# Fitting a minibinder to Cyclin-U4-2

An arginine stands out on one helix of Cyclin-U4-2, from Arabidopsis thaliana: a positive charge beside a greasy stretch of valine and methionine. The starting design, a three-helix minibinder of 72 residues, lies against this surface.

Target sequence: MAYQIDQKMIHDQEPMAEIMPNVITAMSSLLQRVSETNDDLSRPFREHKRISAFNAVTKPSISIRSYMERIFKYADCSDSCYIVAYIYLDRFIQKQPLLPIDSSNVHRLIITSVLVSAKFMDDLCYNNAFYAKVGGITTEEMNLLELDFLFGIGFQLNVTISTYNDYCSSLQREMVMRTMYSPLLEPAFLVRSFHKNLLKNLYDEDHRNSQVTSAV

Starting binder: MRDVYNEDYVKYLMEEVYKNPELLKLFDEGLKKFLEKVKKTGAKTKEEKKKLFLEMLKEYQPKFEEFIEKNK

The predicted pose of the binder on its target:
């Protein structure tokens, strides 16, 4: 009941996306940079790396950008649905600090967050088989990922207008700085500085410390 | 006050802004004004947009510098 009220207010909200060039570009750019950084930071510790249902057996060949564009094209998702999916993804990584987003898990996290967002935000009748086809996985995998994701965020699906607008502002910043900021500035600094939870998702000594006693 | 048209100064300023959540919030406010102005003026080239972006930075520079100085 309370979720439906917030859903309608978000749907009726004039989105920052009207003055923002492309939400897909902003999200894919941010996720690509986080994934690459975590790939690099986790390389020395790959034997300690946790494996989840979100990990693909092999690294997907499709880029994050192309994957999100495919989802946008076929899943008929609005900009607000993508923003909410991004919010859910951010909540997931906050609650799952031992699962850094990287190239092996980001695709499945994306399609799963979009599925959960679409089901919460809309009355649409699309079933898990449809999202599985769009995401390039089996229906059985999609069912398992949906459950793991919902439990992973503790079923915290409500999004206030204030929270929605904050995430829109953060994505807007990513887009502007990608085009206006000097490419000579340190790329790793930009990744670490752009968003609260995704930036805290970076693999570090604390992730290793949860399994080992020799941490700082 | 340093000049936002100096690239080294802008680099310094952005690094300080990105370190501080309160400065980021203020910067996000400035970005909204910048984007509205791009839409209103019809700026199309990267150079036109960069000019508007730097004008926004100049408008907000005193608030950024005041915060940075207070928190040294």

All structures and binding outcomes here are computed, not measured. Each round mutates the baseline, the best binder so far. Residues numbered above 72, such as that arginine, R173, are the target's; lower numbers are the binder's unless marked otherwise.

## R173 and the stretch around F189

Round 1. K11 in helix 1 grazes Y181 and L185, while D28 in helix 2 touches S169 and forms a salt bridge with R173. Would K to I at position 11 and D to T at position 28 be a step backward?

Prediction: Yes, binding worsens greatly, and the baseline stays. No reliable pose emerges. Threonine cannot replace the charge that pairs with R173, a plausible but unisolated cause.

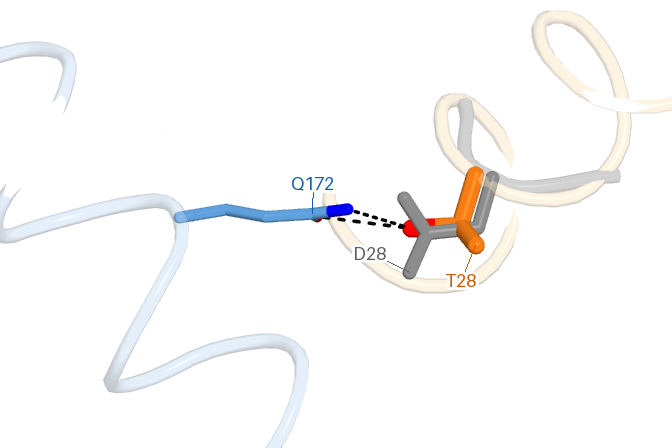
D to T at position 28 near Q172, with the old side chain gray, the new orange and target residues blue. Throughout, dashed lines are the polar contacts of just the one model drawn; the description keeps to bonds found in a majority of the models.

Round 2. Loop residue N6 has no steady contact; Y18 in helix 1 rests on R173, F189 and S193. What do N to D at position 6 and Y to N at position 18 do for recognition?

Prediction: Recognition improves, and both mutations enter the baseline. N18 hydrogen-bonds to the backbone of F189 and R192, and E7 and K50 gain packing on Y181, though some packing elsewhere goes. A small amide may suit exposed backbone better than a ring, but D6 could also contribute.

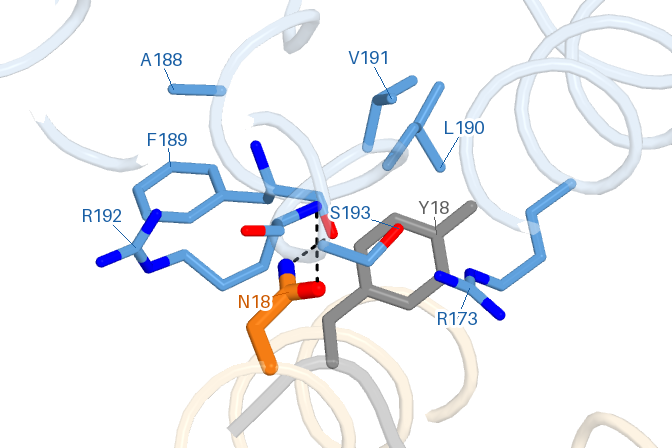
Y to N at position 18, with R173, F189 and R192.

Round 3. Loop residue R2 has no steady partner, N18 bonds to target backbone, D28 pairs with R173, and F53 in helix 3 covers V176, M177, M180 and Y181. How does affinity change with R to K at position 2, N to D at 18, D to N at 28 and F to L at 53?

Prediction: It probably falls steeply, with no dependable pose. Losing a hydrogen-bond donor, a salt bridge and a ring together may be too much.

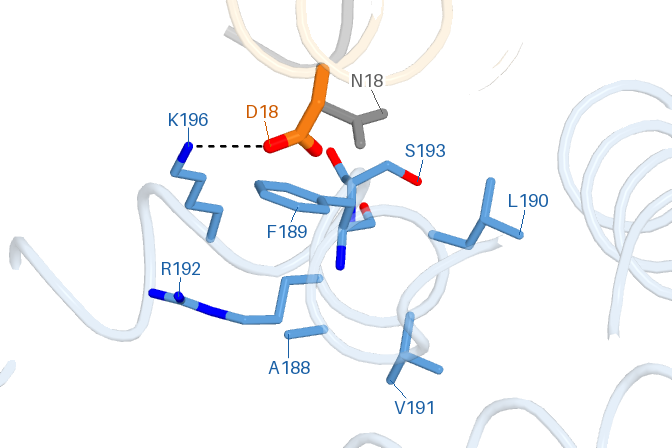
N to D at position 18, with F189, R192 and K196.

## The hydrophobic patch and the binder's opening loop

Round 4. M14 in helix 1 touches M177, K50 in helix 3 lies against M180 and Y181, and F53 covers the hydrophobic patch. Suppose someone makes M to I at position 14, K to F at 50 and F to Y at 53. Is that an upgrade?

Prediction: No, a large downgrade. I14 meets F189 and V191 instead, both new rings reach L184, and Y53 lacks the V176 and Y181 contacts. The added bulk may disturb the fit.

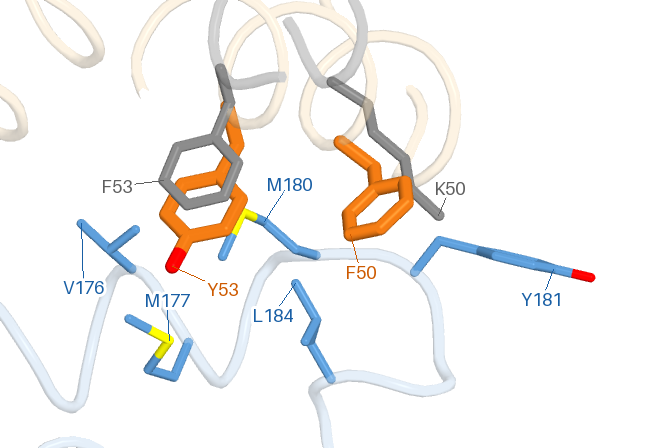
F to Y at position 53 and K to F at 50, with M180, Y181 and L184.

Round 5. Loop residues V4 and Y5 make no lasting contact. With V to I at position 4 and Y to D at position 5, is the binder expected to keep, gain or lose binding?

Prediction: Likely to keep it, so the baseline stands. The pose shifts, but neither new residue engages the target, which may explain the tolerance.

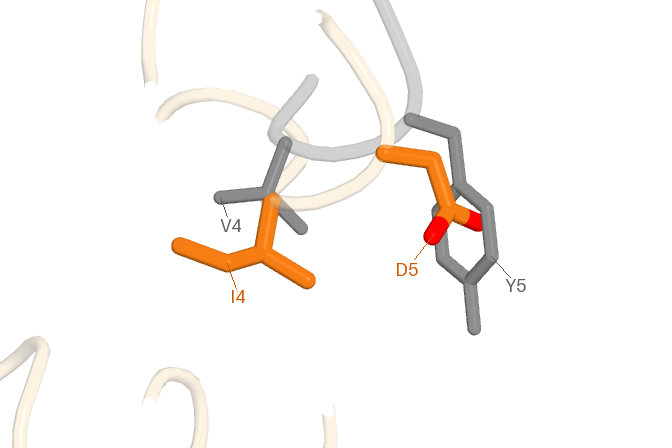
V to I at position 4 and Y to D at 5, with no target residue close enough to draw.

Round 6. In helix 2, L24 touches R173 and L35 touches Q172; in helix 3, F53 covers the patch and L54 brushes Y181. Do L to E at position 24, L to Y at 35, F to K at 53 and L to Y at 54 improve complementarity?

Prediction: No, binding is far worse, with no credible pose. Burying lysine's charge among valine and methionines is one likely cost.

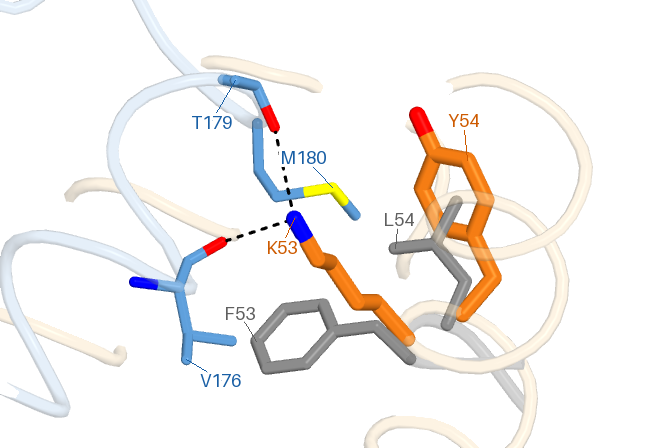
F to K at position 53 and L to Y at 54, with V176, T179 and M180.

## Q172 and the flanks of the site

Round 7. L35 meets Q172, and L54 only skims Y181. Would L to I at position 35 and L to K at position 54 set the binder back?

Prediction: Yes, binding worsens. In a shifted pose, I35 adds the target's I19 and M20, but K54 has no steady contact, F53 leaves V176 and K50 leaves M180. Those losses may outweigh the gain.

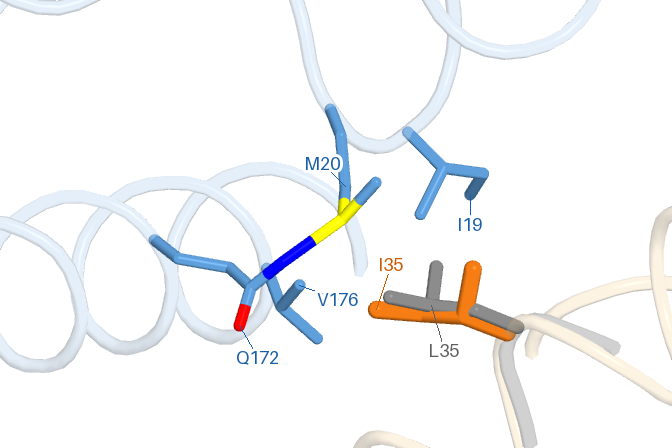
L to I at position 35, with the target's I19, M20 and Q172.

Round 8. V10 in helix 1 touches Y181, N18 bonds to target backbone, and K50 lies on M180 and Y181. How is recognition affected by V to I at position 10, N to S at 18 and K to A at 50?

Prediction: Recognition suffers badly, and the placement becomes uncertain. Serine may be too short for asparagine's bonds, and alanine for lysine's packing.

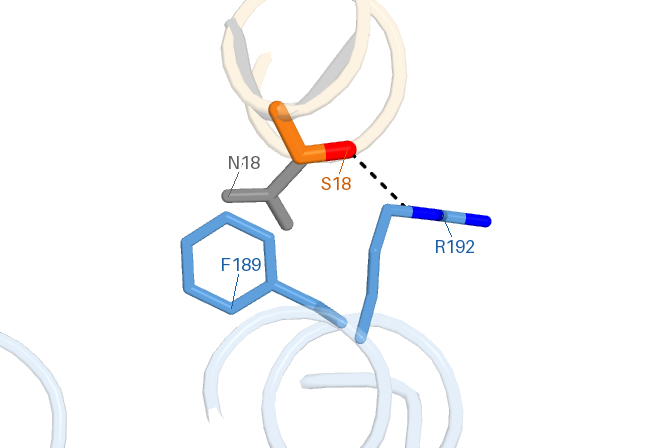
N to S at position 18, with F189 and R192.

Round 9. D28 pairs with R173, L35 touches Q172, and K50 meets M180 and Y181. How do D to Q at position 28, L to S at 35 and K to L at 50 change affinity?

Prediction: They probably lower it sharply, leaving no trustworthy pose. As in rounds 1 and 3, the acid facing R173 is gone, which makes it a recurring suspect.

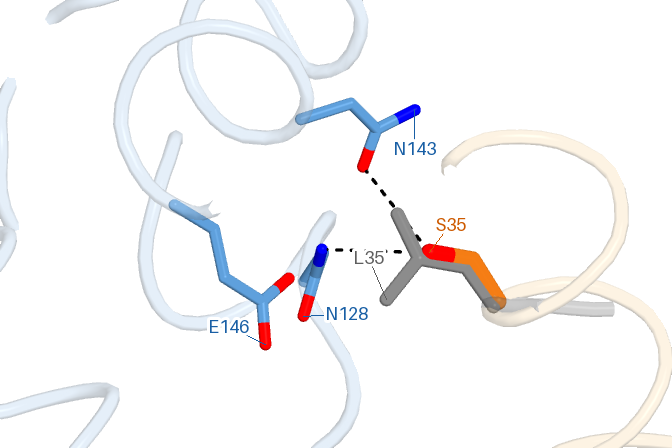
L to S at position 35, with N128, N143 and E146.

Round 10. N18 bonds to the backbone of F189 and R192, and L35 rests on Q172. Would N to D at position 18 and L to E at position 35 be an upgrade?

Prediction: No, a severe downgrade, without a convincing pose. Aspartate cannot donate hydrogen bonds as asparagine does, and glutamate puts charge where leucine packs; either could be responsible.

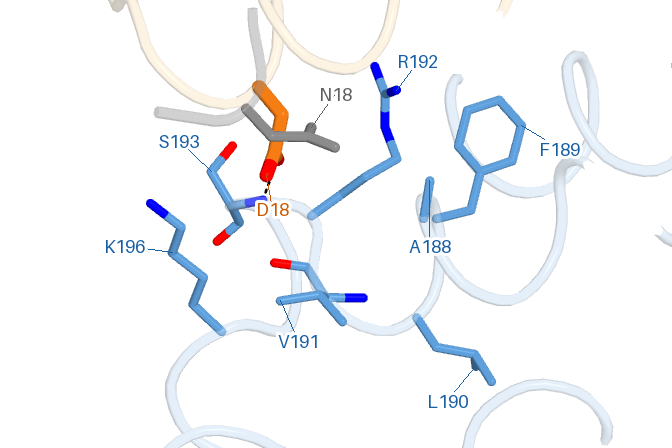
N to D at position 18, with F189, R192 and S193.

Round 11. L24 touches R173 and L35 touches Q172, while V4 and helix 3's P62 lack steady partners. Should binding hold, rise or fall with V to I at position 4, L to A at 24, L to I at 35 and P to K at 62?

Prediction: Likely to rise, and all four join the baseline. The pose shifts: A24 only grazes R173, V17 packs there, F34 reaches M180, V38 meets the target's I19, and I35 adds the target's M16 and M20. Broader hydrophobic contact may explain the gain, though round 7 shows that I35 does not guarantee one.

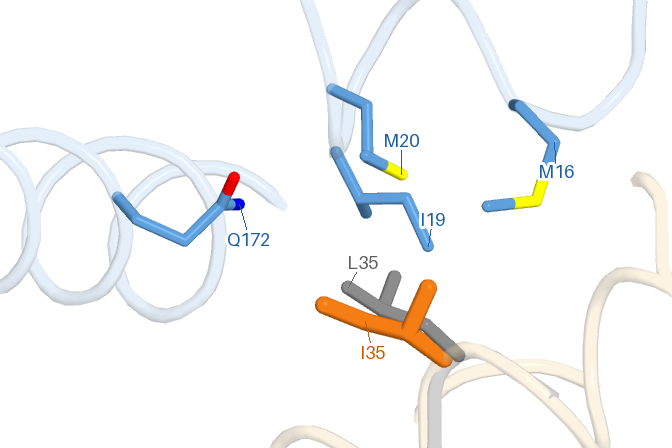
L to I at position 35, with the target's M16, I19, M20 and Q172.

## Y181 and the target's N-terminal loop

Round 12. R2, Y5 and helix 3's I68 have no stable contacts. Do R to K at position 2, Y to D at 5 and I to K at 68 improve complementarity?

Prediction: No, binding is essentially unchanged, and the baseline stays. D5 brushes Y181, I4 makes a backbone hydrogen bond to it, and E7 bonds to S182. Lost packing, including L31 on R173, may offset this.

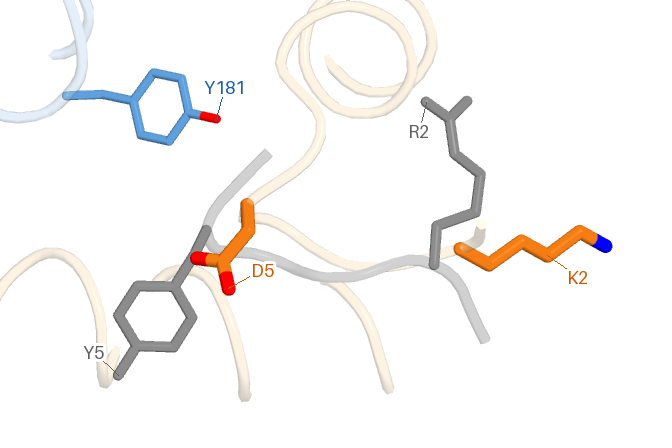
Y to D at position 5 and R to K at 2, with Y181.

Round 13. I35 touches the target's M16, M20 and Q172, K39 in helix 2 shares that M16, and F53 covers the patch. Would I to E at position 35, K to D at 39 and F to L at 53 be a step backward?

Prediction: Yes, binding worsens. L53 keeps the ring's partners, but D39 loses contact. E35 hydrogen-bonds to Q172 yet sits near the target's E18, so repulsion and lost hydrophobic packing are plausible causes.

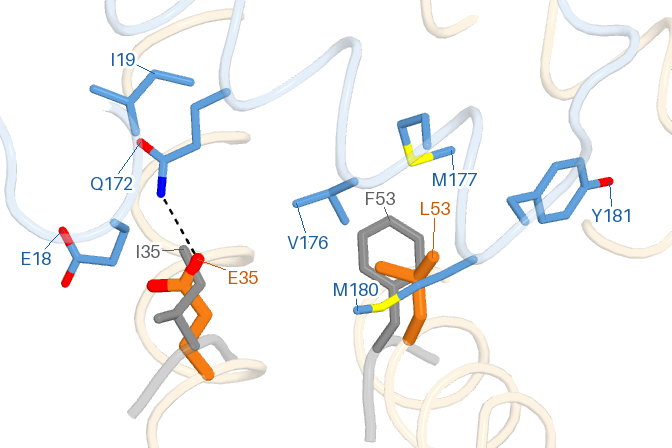
F to L at position 53 and I to E at 35, with the target's E18, Q172 and M177.

Round 14. Y5, I68 and helix 2's G30 have no steady hold on the target. What happens to recognition with Y to D at position 5, G to S at 30 and I to K at 68?

Prediction: It improves slightly, and all three are carried forward. D5 skims Y181, I4 bonds to it through the backbone, K46 gains T179 and K49 gains M180, while K50 and F53 leave Y181. S30 and K68 have no steady contact, and the contacts do not clearly explain the edge over round 12.

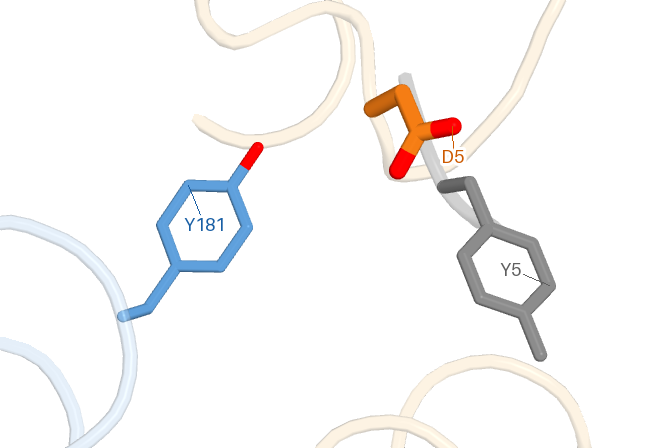
Y to D at position 5, with Y181.

Round 15. E7 in helix 1 touches Y181. K49 in helix 3 bonds to the backbone of the target's P15, forms a salt bridge with its E18 and lies on M180. How do E to L at position 7 and K to M at position 49 change affinity?

Prediction: They probably lower it greatly. L7 still touches Y181, and M49 rests on the target's P15 and I19. Methionine offers neither of lysine's polar bonds, the likeliest loss.

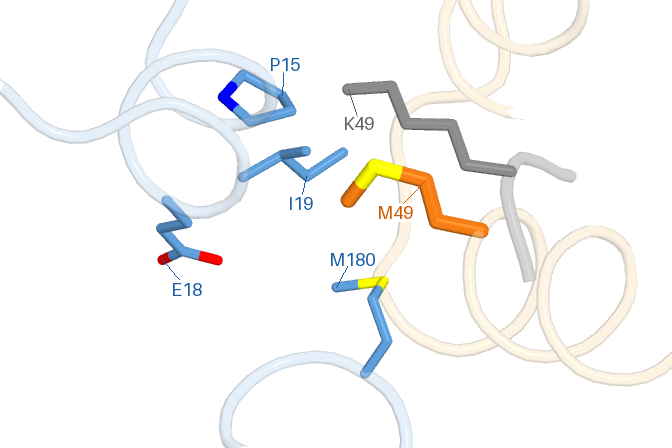
K to M at position 49, with the target's P15, E18, I19 and M180.

Round 16. I4 bonds to Y181, N18 now only grazes R173 and A188, I35 touches the target's M20, and helix 3's K63 has no steady partner. Suppose someone makes I to V at position 4, N to D at 18, I to L at 35 and K to E at 63. Is that an upgrade?

Prediction: No, a downgrade. V4 keeps the backbone bond and D18 gains a salt bridge with R192, but L35 merely skims Q172, and the binder loses packing on the target's M16, I19 and M20. New charge pairs apparently fail to compensate.

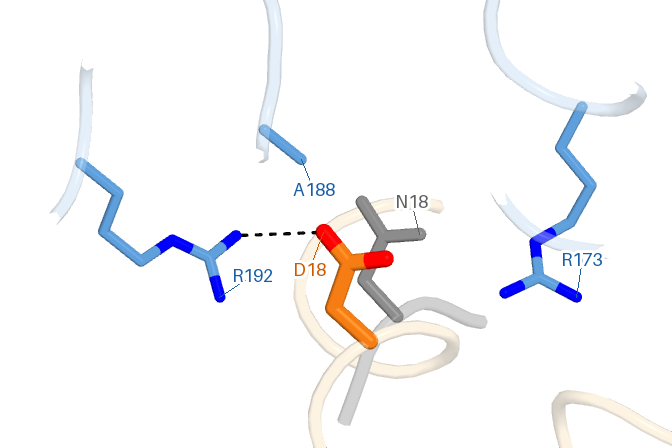
N to D at position 18, with R173, A188 and R192.

## Along the target's helix

Round 17. In helix 2, F27 touches R173 and V38 the target's M16; K46 in helix 3 meets T179 and M180. Is binding kept, gained or lost with F to W at position 27, V to E at 38 and K to H at 46?

Prediction: Much is likely lost. W27 adds M177, but E38 has no steady contact, H46 keeps only T179, and F34 leaves the target's I19 and M180. Thinner hydrophobic packing probably matters.

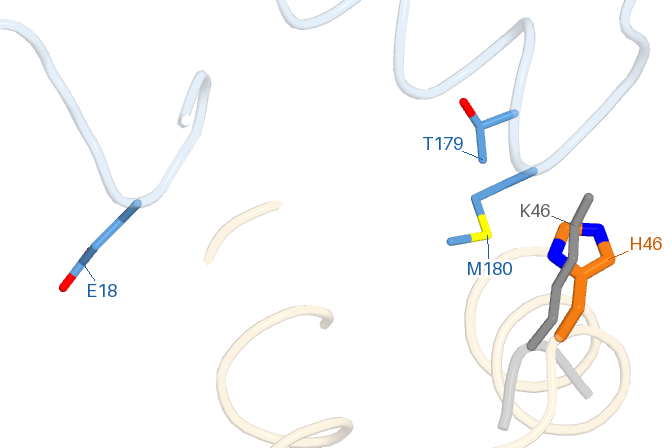
K to H at position 46, with the target's E18, T179 and M180.

Round 18. M14 touches M177, A24 brushes R173, helix 2's L31 lies on R173 and V176, and K39 meets the target's M16. Do M to I at position 14, A to Q at 24, L to Q at 31 and K to W at 39 improve complementarity?

Prediction: No, binding worsens greatly, with no reliable placement. Polar glutamine may suit V176 poorly, although I14 also appears in round 4's decline.

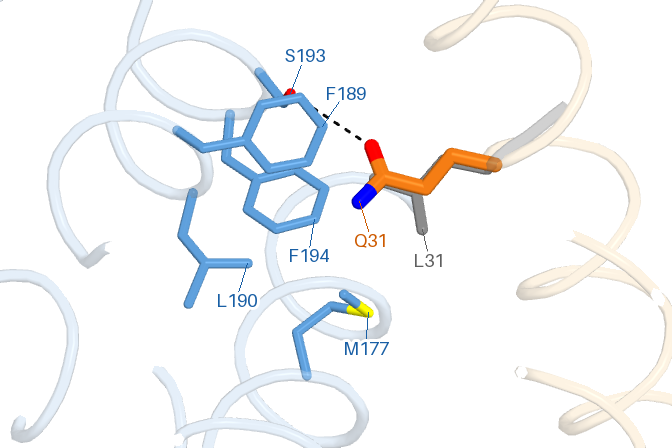
L to Q at position 31, with M177, F189 and L190.

Round 19. V10 rests on Y181, and F53 on V176, M177 and M180. Would V to M at position 10 and F to K at position 53 be a step backward?

Prediction: Yes, a large one, and no convincing pose appears. As in round 6, a charge in the hydrophobic patch is the suspected cause.

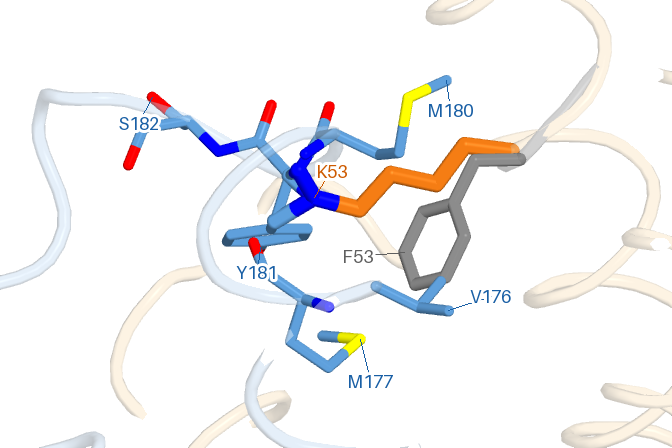
F to K at position 53, with V176, M177 and M180.

## The whole interface

The best design comes from round 14 and carries the mutations of rounds 2, 11 and 14. It is predicted to bind far better than the start, with moderate confidence in its interface.

Final binder: MRDIDDEDYVKYLMEEVNKNPELAKLFDESLKKFIEKVKKTGAKTKEEKKKLFLEMLKEYQKKFEEFKEKNK

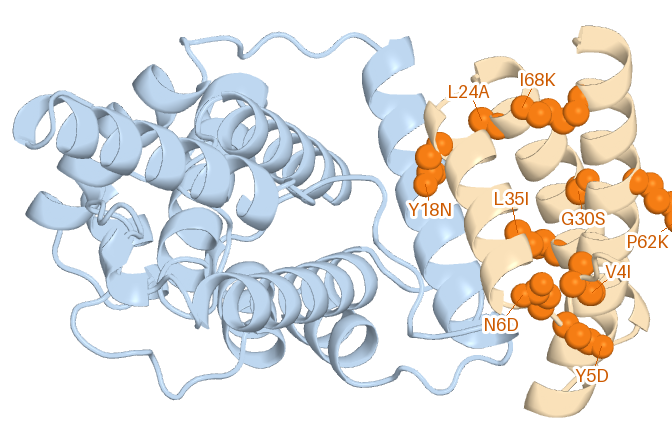
The final complex, target pale blue and binder pale orange, with side chains that differ from the start as orange spheres.

What does this target want from a binder? Because mutations come in groups, each preference is an inference. The predictions favor a hydrophobic center, with the binder's M14, L31 and F53 covering V176, M177 and M180. They also favor nonpolar side chains at 34, 35 and 38 against the target's M16, I19 and M20, with isoleucine at 35 in the best design.

Around that center, they favor matched charges: an acid at 28 for R173, flanked by V17 and F27, and lysine at 49 for the target's E18 and P15 backbone. Y181 takes packing from E7, V10, L54 and L57, plus a backbone hydrogen bond from I4. Asparagine fares best at 18, although its early hydrogen bonds do not persist.

The predictions disfavor designs that neutralize 28 or 49, replace F53, make 31 polar, or put acids at 35, 38 or 39. An extra salt bridge is no assurance of better predicted binding when hydrophobic packing is lost along with it.